Q: A tryptophan on one of the target's helices sits in the site this nanobody is modelled against. The target is an N-acetyltransferase domain-containing protein from Flavobacteriaceae.

Target sequence: MNLINAETSDLEITYRIKRNSIKQYVEKIWGWNDSFQREIHKQKFIAHDIKLIEHNEKKIGFIVIKETDLEIYIENLLIEQNFQNLGIGKLVMEPIIKRAKTKKKQIRLQVFKINSKAQRFYVNLGFEKISDLENHIEMKKY

Starting nanobody (VHH): QVQLQESGGGLVQAGGSLRLSCAASGNTSNIYAMGWYRQAPGKEREFVAAITRTGLTDYADSVKGRFTISRDNAKNTVYLQMNSLKPEDTAVYYCASKLPDYWGQGTQVTVSS

Modelled complex:
């Protein structure tokens, strides 16, 4: 498993990964408009450093991390469904957790309230729920 | 964090118009789309309209042709122009961003027949 920087040519594959990972939740909460979601993704893609998750030379996911002096914020960690439950998410998160400890920073993220699998994943990594938002819970690891 | 503040709600007769405003403050750099949702008493919250930073719009079928969403990027403000209002448009209207999940407090719109 490798983390590699996304290039412009990765826009479509990262959109496909996002759609396949979150459409089921977004559709239930807000409804899904594909053209609208593509535009949002394109704007985020241009504005952020997206890291692709490569497994056996296949681009199977991506992570978006925003680090400030105060915290590490994980905006997205998305892995294609066929590659979930293989421990890849843990392998991606372990270096980030180690960096947070070294830099004495907390890690913060949000998870859909209706996505219990993702909630359990982060709990198993030592994250704690800290608040409820309208459609998400906020979690931190100290 | 981001705060969203709605304004412009009120009481209006059927066929009338109102303009809602939503001002975003705080760290807005990660907000790529904003929109409006509404909730009538005893009903589920429903999508009304949304606009991206670049001006792409989306509307619920029930408001298409009557409502217009727009934005002023310099003011970090989104507007909902509501024309030809009907009693069934009566609801609390919420401004929201999508991912990250920020919501305003809501503003009441009441359309009398």
């Amino acid at each position: 498993m490798n983390l590699i920087n996304a290039e412009t040519s990765d826009l479509e594959i990262t959109y496909r990964i996002k759609r396949n990972s979150i459409k089921q939740y977004v559709e239930k909460i807000w409804g899904w408009n594909d053209s609208f979601q593509r535009e949002i993704h394109k704007q985020k893609f241009i504005a952020h450093d997206i890291k692709l998750i490569e497994h056996n030379e296949k681009k199977i996911g991506f992570i978006v991390i925003k680090e400030t002096d105060l915290e590490i914020y994980i905006e997205n960690l998305l892995i294609e469904q066929n590659f979930q439950n293989l421990g890849i998410g843990k392998l991606v998160m372990e270096p980030i957790i180690k960096r947070a400890k070294t830099k004495k920073k907390q890690i913060r993220l949000q998870v859909f309230k209706i996505n219990s699998k993702a909630q359990r994943f982060y709990v198993n990594l030592g994250f704690e729920k800290i608040s409820d938002l309208e459609n998400h819970i906020e979690m931190k690891k100290y | 964090q981001v705060q969203l503040q709605e304004s412009g709600g009120g009481l209006v007769q059927a066929g009338g118009s109102l303009r809602l405003s939503c001002a975003a403050s705080g760290n807005t750099s990660n907000i790529y789309a904003m929109g409006w949702y509404r909730q009538a008493p005893g009903k589920e919250r429903e999508f009304v309209a949304a606009i991206t930073r670049t001006g792409l719009t989306d509307y619920a079928d029930s408001v298409k042709g009557r409502f217009t969403i727009s934005r002023d990027n310099a003011k970090n403000t989104v507007y909902l122009q509501m024309n030809s209002l009907k009693p069934e448009d009566t609801a609390v209207y919420y401004c929201a961003s999508k991912l990250p999940d920020y919501w305003g407090q809501g503003t009441q719109v009441t359309v009398s027949s």

What surrounds that tryptophan?

A: It is the target's Trp30, and the binder's Tyr37, Lys98 and Leu99 rest against it. The binder's CDR1 and CDR2 loops cover a target helix bearing Phe36, Glu39 and Ile40, while CDR3 and framework residues meet the target's Glu134, Asn135 and His136. Numbering runs sequentially along each chain, not by an antibody scheme. All structures and outcomes here are computed predictions, untested by experiment.

Q: Is binding better after the binder swap Asp101→Thr, or not?

A: Not. It is predicted to be worse. In CDR3, Asp101 lies against the target's His136 and hydrogen-bonds to it and to the backbone of Asn135. The threonine candidate cannot be placed reliably, so its contacts are unknown, but a hydroxyl may be a poor substitute for a carboxylate that accepts several hydrogen bonds. The starting design stays.

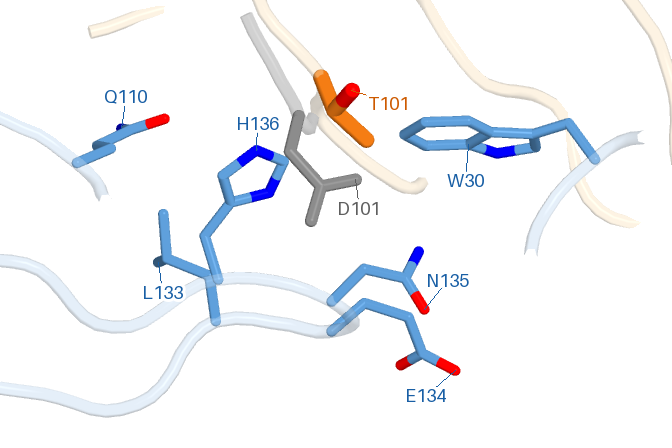
Asp101→Thr laid onto the earlier pose, with the old side chain gray, the new one orange and target residues, including Asn135 and His136, blue. The close-ups each come from a single predicted structure, whose polar contacts are dashed; some don't hold up in repeat predictions, and the text doesn't count them.

Q: Any binding benefit from Asp58→Thr?

A: None. It is a predicted liability, and Asp58 stays. This CDR2 residue hydrogen-bonds to the target's Asn33 and touches both Asn33 and Phe36. With threonine, no dependable arrangement emerges; a side chain that branches so near the backbone may fit this spot poorly.

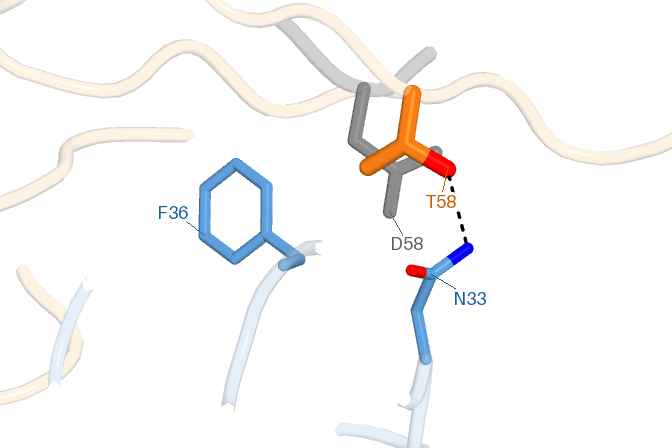
Asp58→Thr beside the target's Asn33 and Phe36.

Q: How should Leu99→Glu rank against the best design so far?

A: Above it in predicted binding, so the swap is carried forward. Leu99, in CDR3, makes nonpolar contact with the target's Trp30 and Phe112. Glutamate instead forms salt bridges with the target's Lys18 and Lys44, which suggests that pairing with these positive charges is worth more than the leucine's packing.

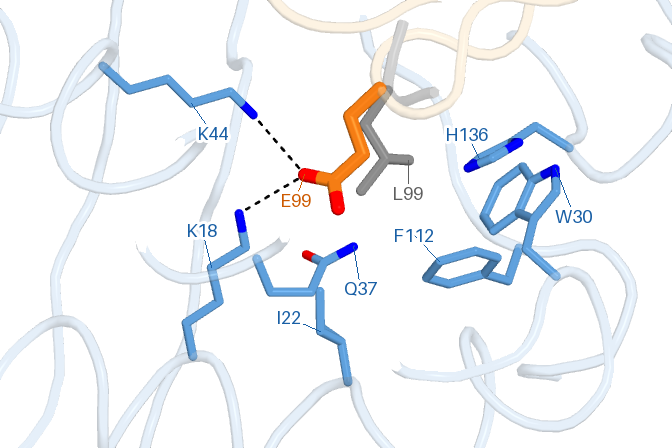
Leu99→Glu among the target's Lys18, Trp30, Lys44 and Phe112.

Q: Gain, loss or no change from Asp101→Ser?

A: A predicted loss, so aspartate remains. In the best design so far, Asp101 hydrogen-bonds to the side chains and backbones of the target's Asn135 and His136, and through its own backbone to the target's Gln110. Serine touches the target's Trp30 and Asn135 but bonds only to Asn135. The binder's Trp103 also picks up a bond to that asparagine, apparently too little to compensate.

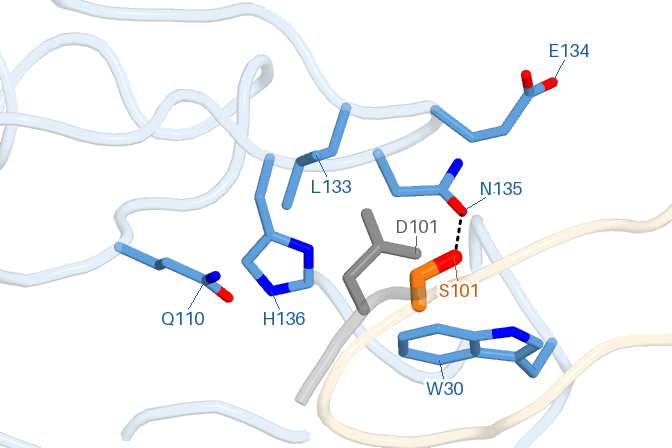
Asp101→Ser with the target's Trp30, Gln110, Asn135 and His136.

Q: Does Glu99→Asp make binding better, or not?

A: Not better; it is predicted to be about the same, and Glu99 is kept. The shorter acid still bridges to the target's Lys18 and Lys44, although it sits near the like-charged Glu75 of the target. Charge seems to matter more here than exact length.

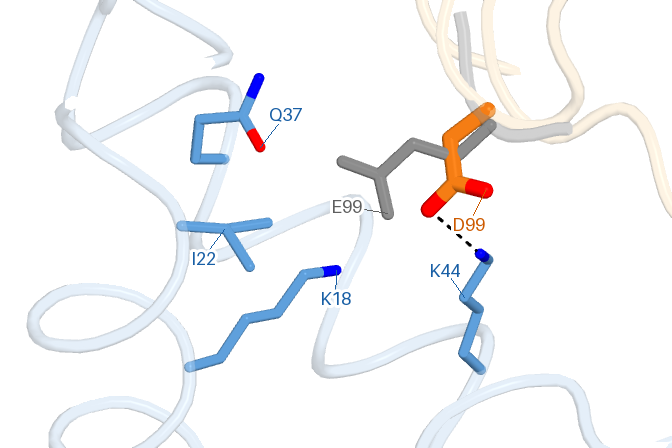
Glu99→Asp near the target's Lys18 and Lys44.

Q: Is there any benefit from Asp101→His?

A: No, modelled binding is worse, and the swap is dropped. Histidine leans on the target's Trp30 and His136 but makes none of the aspartate's hydrogen bonds. New contacts appear elsewhere, including a bond from the binder's Tyr37 to the target's Trp30 backbone, yet they do not seem to replace that polar network.

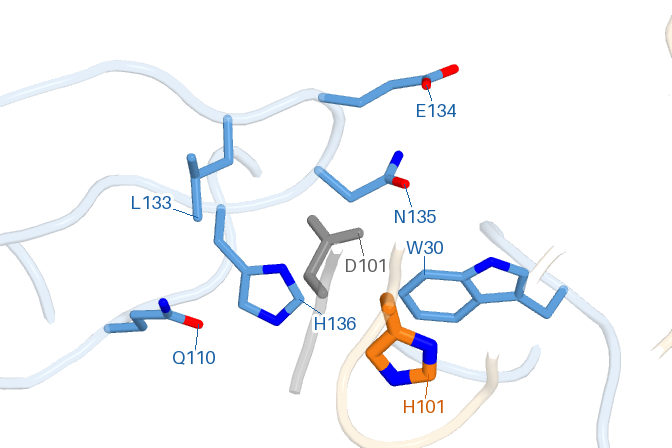
Asp101→His with the target's Trp30, Asn135 and His136.

Q: Where does Thr52→Asn rank against the best design so far?

A: Far below it in the predictions, so Thr52 stays. This CDR2 threonine sits against the target's Phe36 and Glu39. The asparagine candidate has no trustworthy placement to inspect. Plausibly, a compact side chain with a methyl group suits the aromatic neighbour better than a longer, polar amide.

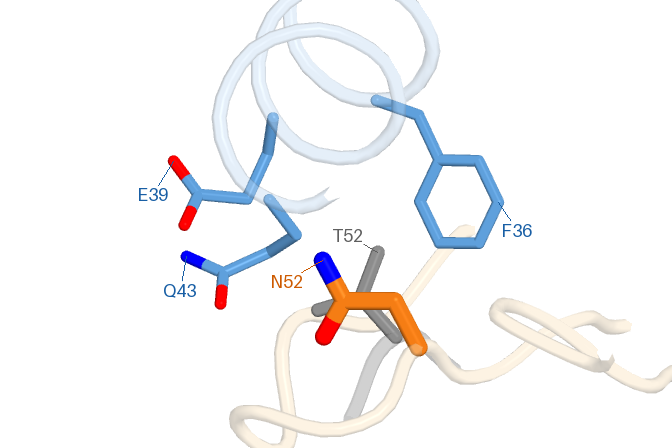
Thr52→Asn beside the target's Phe36, Glu39 and Gln43.

Q: Is Lys98→Arg a gain, a loss or no change?

A: A predicted gain, and Arg98 joins Glu99 in the best design so far. At this CDR3 position, both side chains lie against the target's Trp30. Elsewhere, the binder's Leu56 loses contact with target Phe36, Glu99 its salt bridge to target Lys18, and Asp101 a hydrogen bond to target Asn135. Arginine's flat, charged end may suit the tryptophan ring, but the contacts do not explain the improvement.

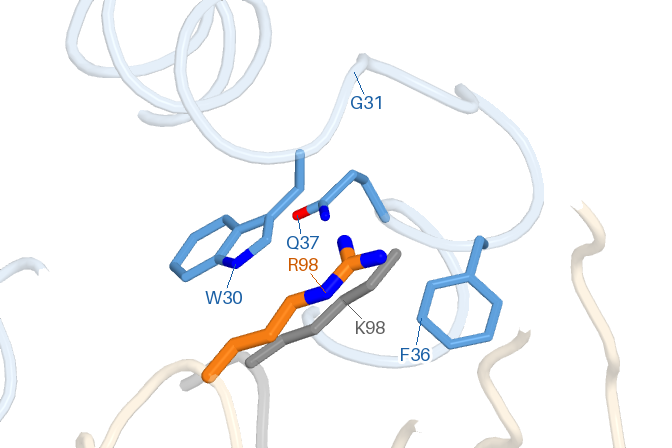
Lys98→Arg with the target's Trp30, Gly31, Phe36 and Gln37.

Q: Is binding better after Ala50→Lys, or not?

A: Not. It is predicted to be far worse, and alanine is retained. Ala50, in CDR2, puts its methyl group against the target's Phe36. The lysine candidate finds no reliable pose, probably because a long, charged side chain is hard to accommodate so close to that ring.

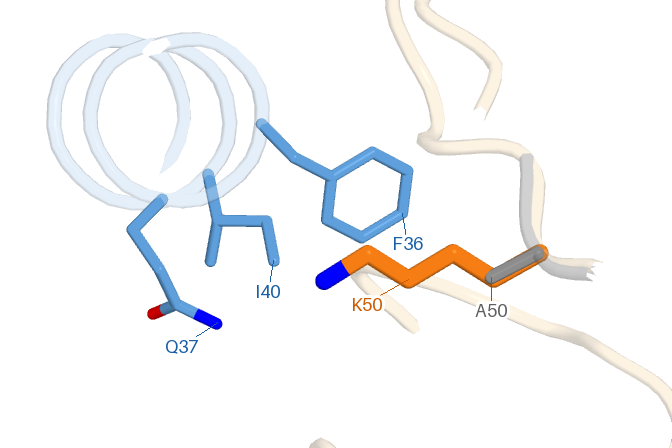
Ala50→Lys laid onto the earlier pose, with the target's Phe36, Gln37 and Ile40.

Q: Any binding benefit from Pro100→Ala?

A: Yes, a predicted benefit, and Ala100 is carried forward. Pro100 only grazes the target's Tyr73 and Gln110, and alanine has no lasting contact of its own. However, the binder's Tyr37 gains a hydrogen bond to the backbone of target Trp30, the binder's Ser97 backbone bonds to the same residue, and Leu56 regains target Phe36. Asp101 loses its backbone bond to target Gln110. Removing the rigid proline may let CDR3 settle around the tryptophan.

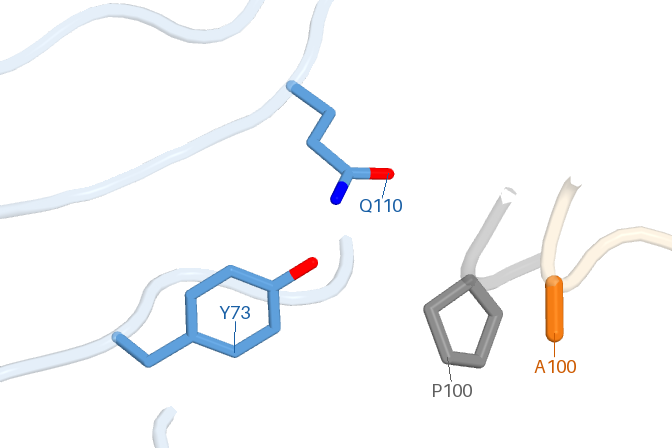
Pro100→Ala near the target's Tyr73 and Gln110.

Q: How should the Asp58→Asn candidate be ranked?

A: About level with the best design so far in predicted binding, so Asp58 stays. Asparagine loses the hydrogen bond to the target's Asn33 but still touches Asn33 and Phe36. Taken with the threonine result, this suggests that shape matters more here than the charge or that bond.

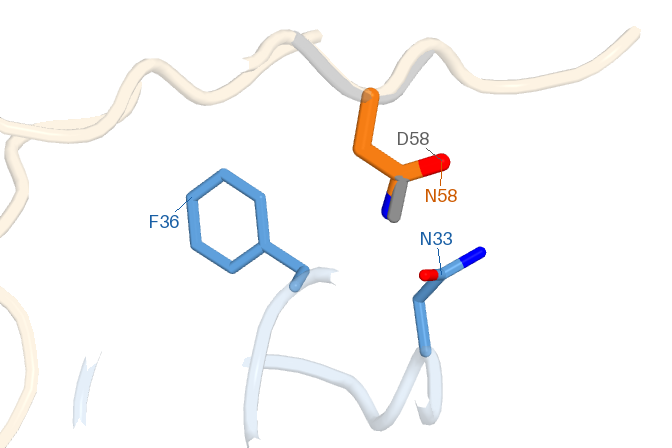
Asp58→Asn beside the target's Asn33 and Phe36.

Q: Gain, loss or no change from Ala100→Glu?

A: Essentially no predicted change, and Ala100 remains. Where alanine has no steady partner, glutamate forms a salt bridge with the target's Lys44, and the binder's Arg98 adds a backbone hydrogen bond to target Trp30. The lysine already pairs with the binder's Glu99, so another acid may add little.

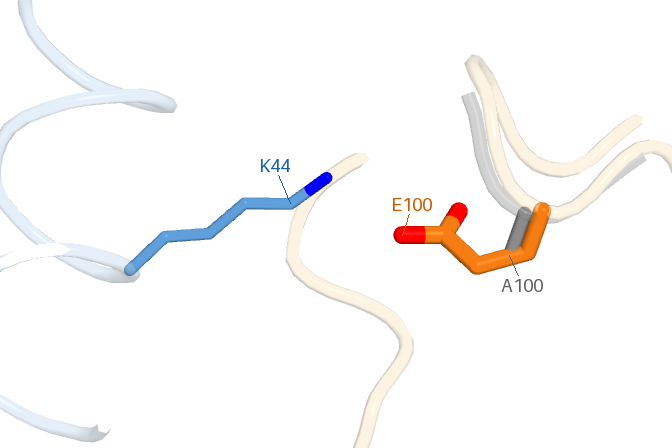
Ala100→Glu with the target's Lys44.

Q: Does Glu99→Trp improve binding, or not?

A: It does not; the prediction is far worse, and Glu99 stays. Here glutamate bridges to the target's Lys18 and Lys44, hydrogen-bonds to its Gln37 and touches its Trp30. Tryptophan offers only packing, against the target's Val26, Trp30, Gln37 and Ile40. Despite some new contacts elsewhere, the binder's Tyr37 and Ser97 lose their bonds to target Trp30. As with leucine, nonpolar contact seems a poor trade for charge pairing.

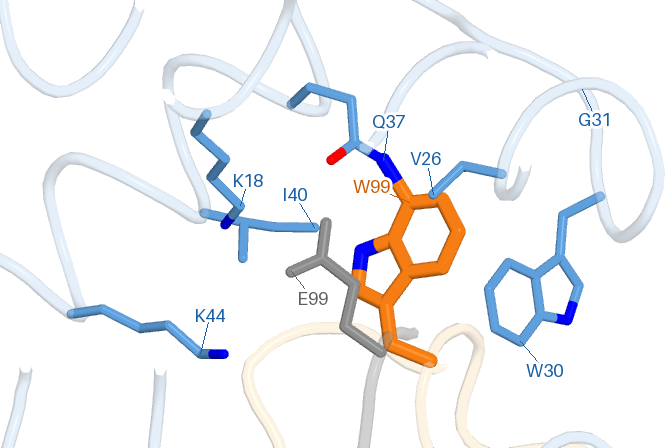
Glu99→Trp among the target's Lys18, Val26, Trp30, Gln37, Ile40 and Lys44.

Q: Does Arg98→Met bring any benefit?

A: No clear benefit or harm is predicted, so Arg98 is kept. In the best design so far, arginine lies against the target's Trp30 and Phe36 and hydrogen-bonds to its Gln37 and Gly31 backbone. Methionine keeps both ring contacts without those bonds, and the binder's Glu99 loses its bond to target Gln37. Packing against the rings therefore looks more important than positive charge.

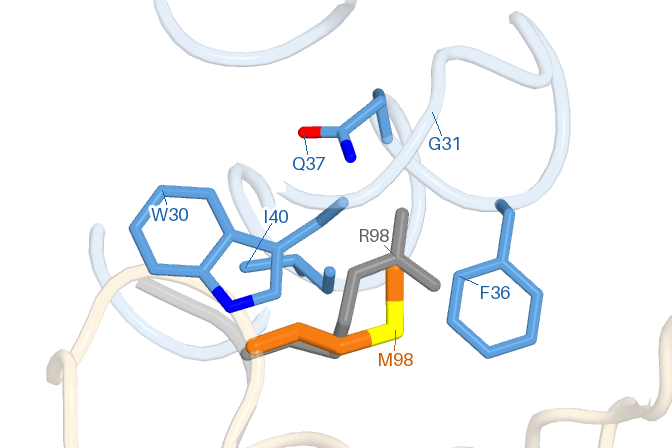
Arg98→Met with the target's Trp30, Gly31, Phe36 and Gln37.

Q: Where does Ala33→Leu stand against the best design so far?

A: Far below it in modelled binding, so alanine stays. At this CDR1 position, both residues touch the target's Phe36 and Ile40. With leucine, though, the binder's Tyr32 loses contact with target Lys44, Thr52 with target Glu39, and Tyr37 its bond to the target's Trp30 backbone. The extra bulk probably wedges the surfaces apart.

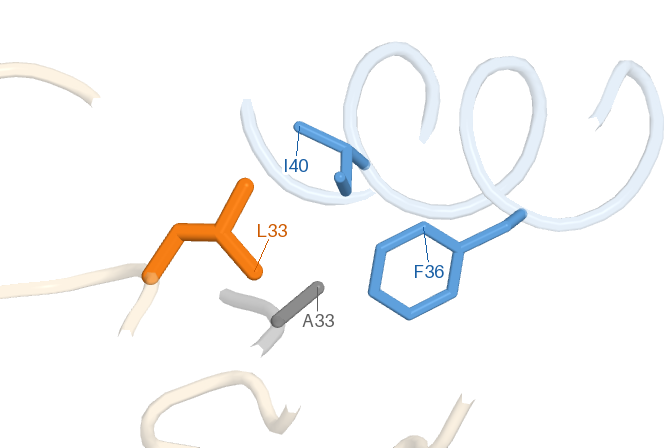
Ala33→Leu against the target's Phe36 and Ile40.

Q: Gain, loss or no change from Asp101→Thr, now on the best design so far?

A: A large predicted loss, and aspartate is retained. Asp101 now touches the target's Trp30 and the stretch from Leu133 to His136, bonding to the backbones and side chains of Asn135 and His136. Threonine merely touches target Leu133 and His136. The binder's Tyr37, Ser97 and Glu99 lose hydrogen bonds too, suggesting that aspartate helps hold the whole loop in place.

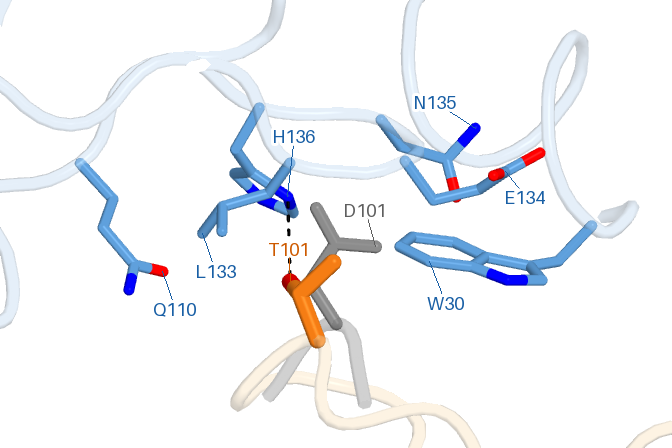
Asp101→Thr with the target's Trp30, Leu133, Glu134, Asn135 and His136.

Q: Is binding better after Arg98→Gly, or not?

A: Not. It is predicted to be far worse, and Arg98 stays. Glycine gives up the arginine's packing against the target's Trp30 and Phe36 and keeps no steady contact. The binder's Ala100 now reaches target Trp30 and Asn135, but its Tyr37, Ser97 and Glu99 lose hydrogen bonds. Since methionine is tolerated, the likely cause is lost bulk, perhaps with a floppier loop.

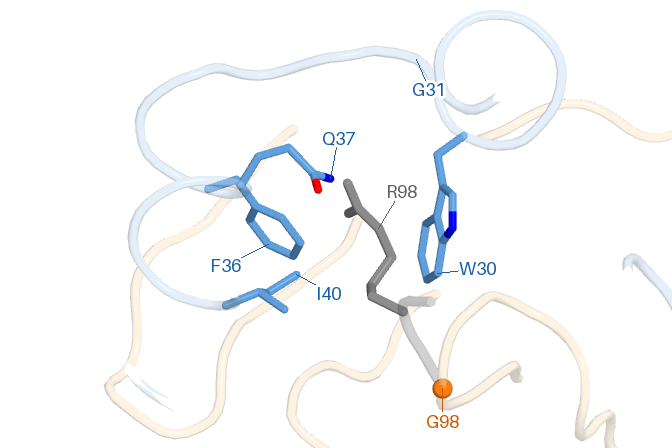
Arg98→Gly with the target's Trp30, Gly31, Phe36 and Gln37.

Q: Which design comes out best overall?

A: The one carrying Leu99→Glu + Lys98→Arg + Pro100→Ala. Its predicted binding is far better than the starting design's, and its interface is modelled with confidence.

Its sequence: QVQLQESGGGLVQAGGSLRLSCAASGNTSNIYAMGWYRQAPGKEREFVAAITRTGLTDYADSVKGRFTISRDNAKNTVYLQMNSLKPEDTAVYYCASREADYWGQGTQVTVSS

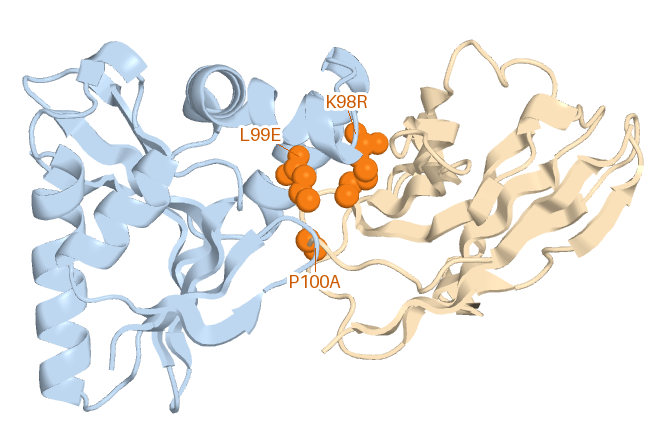
The whole final complex, with the target pale blue, the binder pale orange and the side chains from Leu99→Glu + Lys98→Arg + Pro100→Ala as orange spheres.

Q: What does this target want from a binder?

A: The predictions favor a CDR3 fitted around the target's Trp30. At binder position 101 they favor aspartate, bonded to the target's Asn135 and His136, over threonine, serine or histidine. Position 99 does best with an acid, glutamate or aspartate, facing the target's Lys18 and Lys44. Position 98 suits a long side chain spanning the target's Trp30 and Phe36: arginine and methionine are comparable, lysine is less favorable and glycine much less so. At position 100, alanine is preferred to proline, and glutamate adds nothing clear.

Against the target's Phe36 helix, the predictions favor compact binder residues: alanine at 33 and 50, threonine at 52, and aspartate or asparagine rather than threonine at 58. They argue strongly against the larger side chains tried at 33, 50 and 52, and against trading the acid at 99 for a bulky aromatic ring.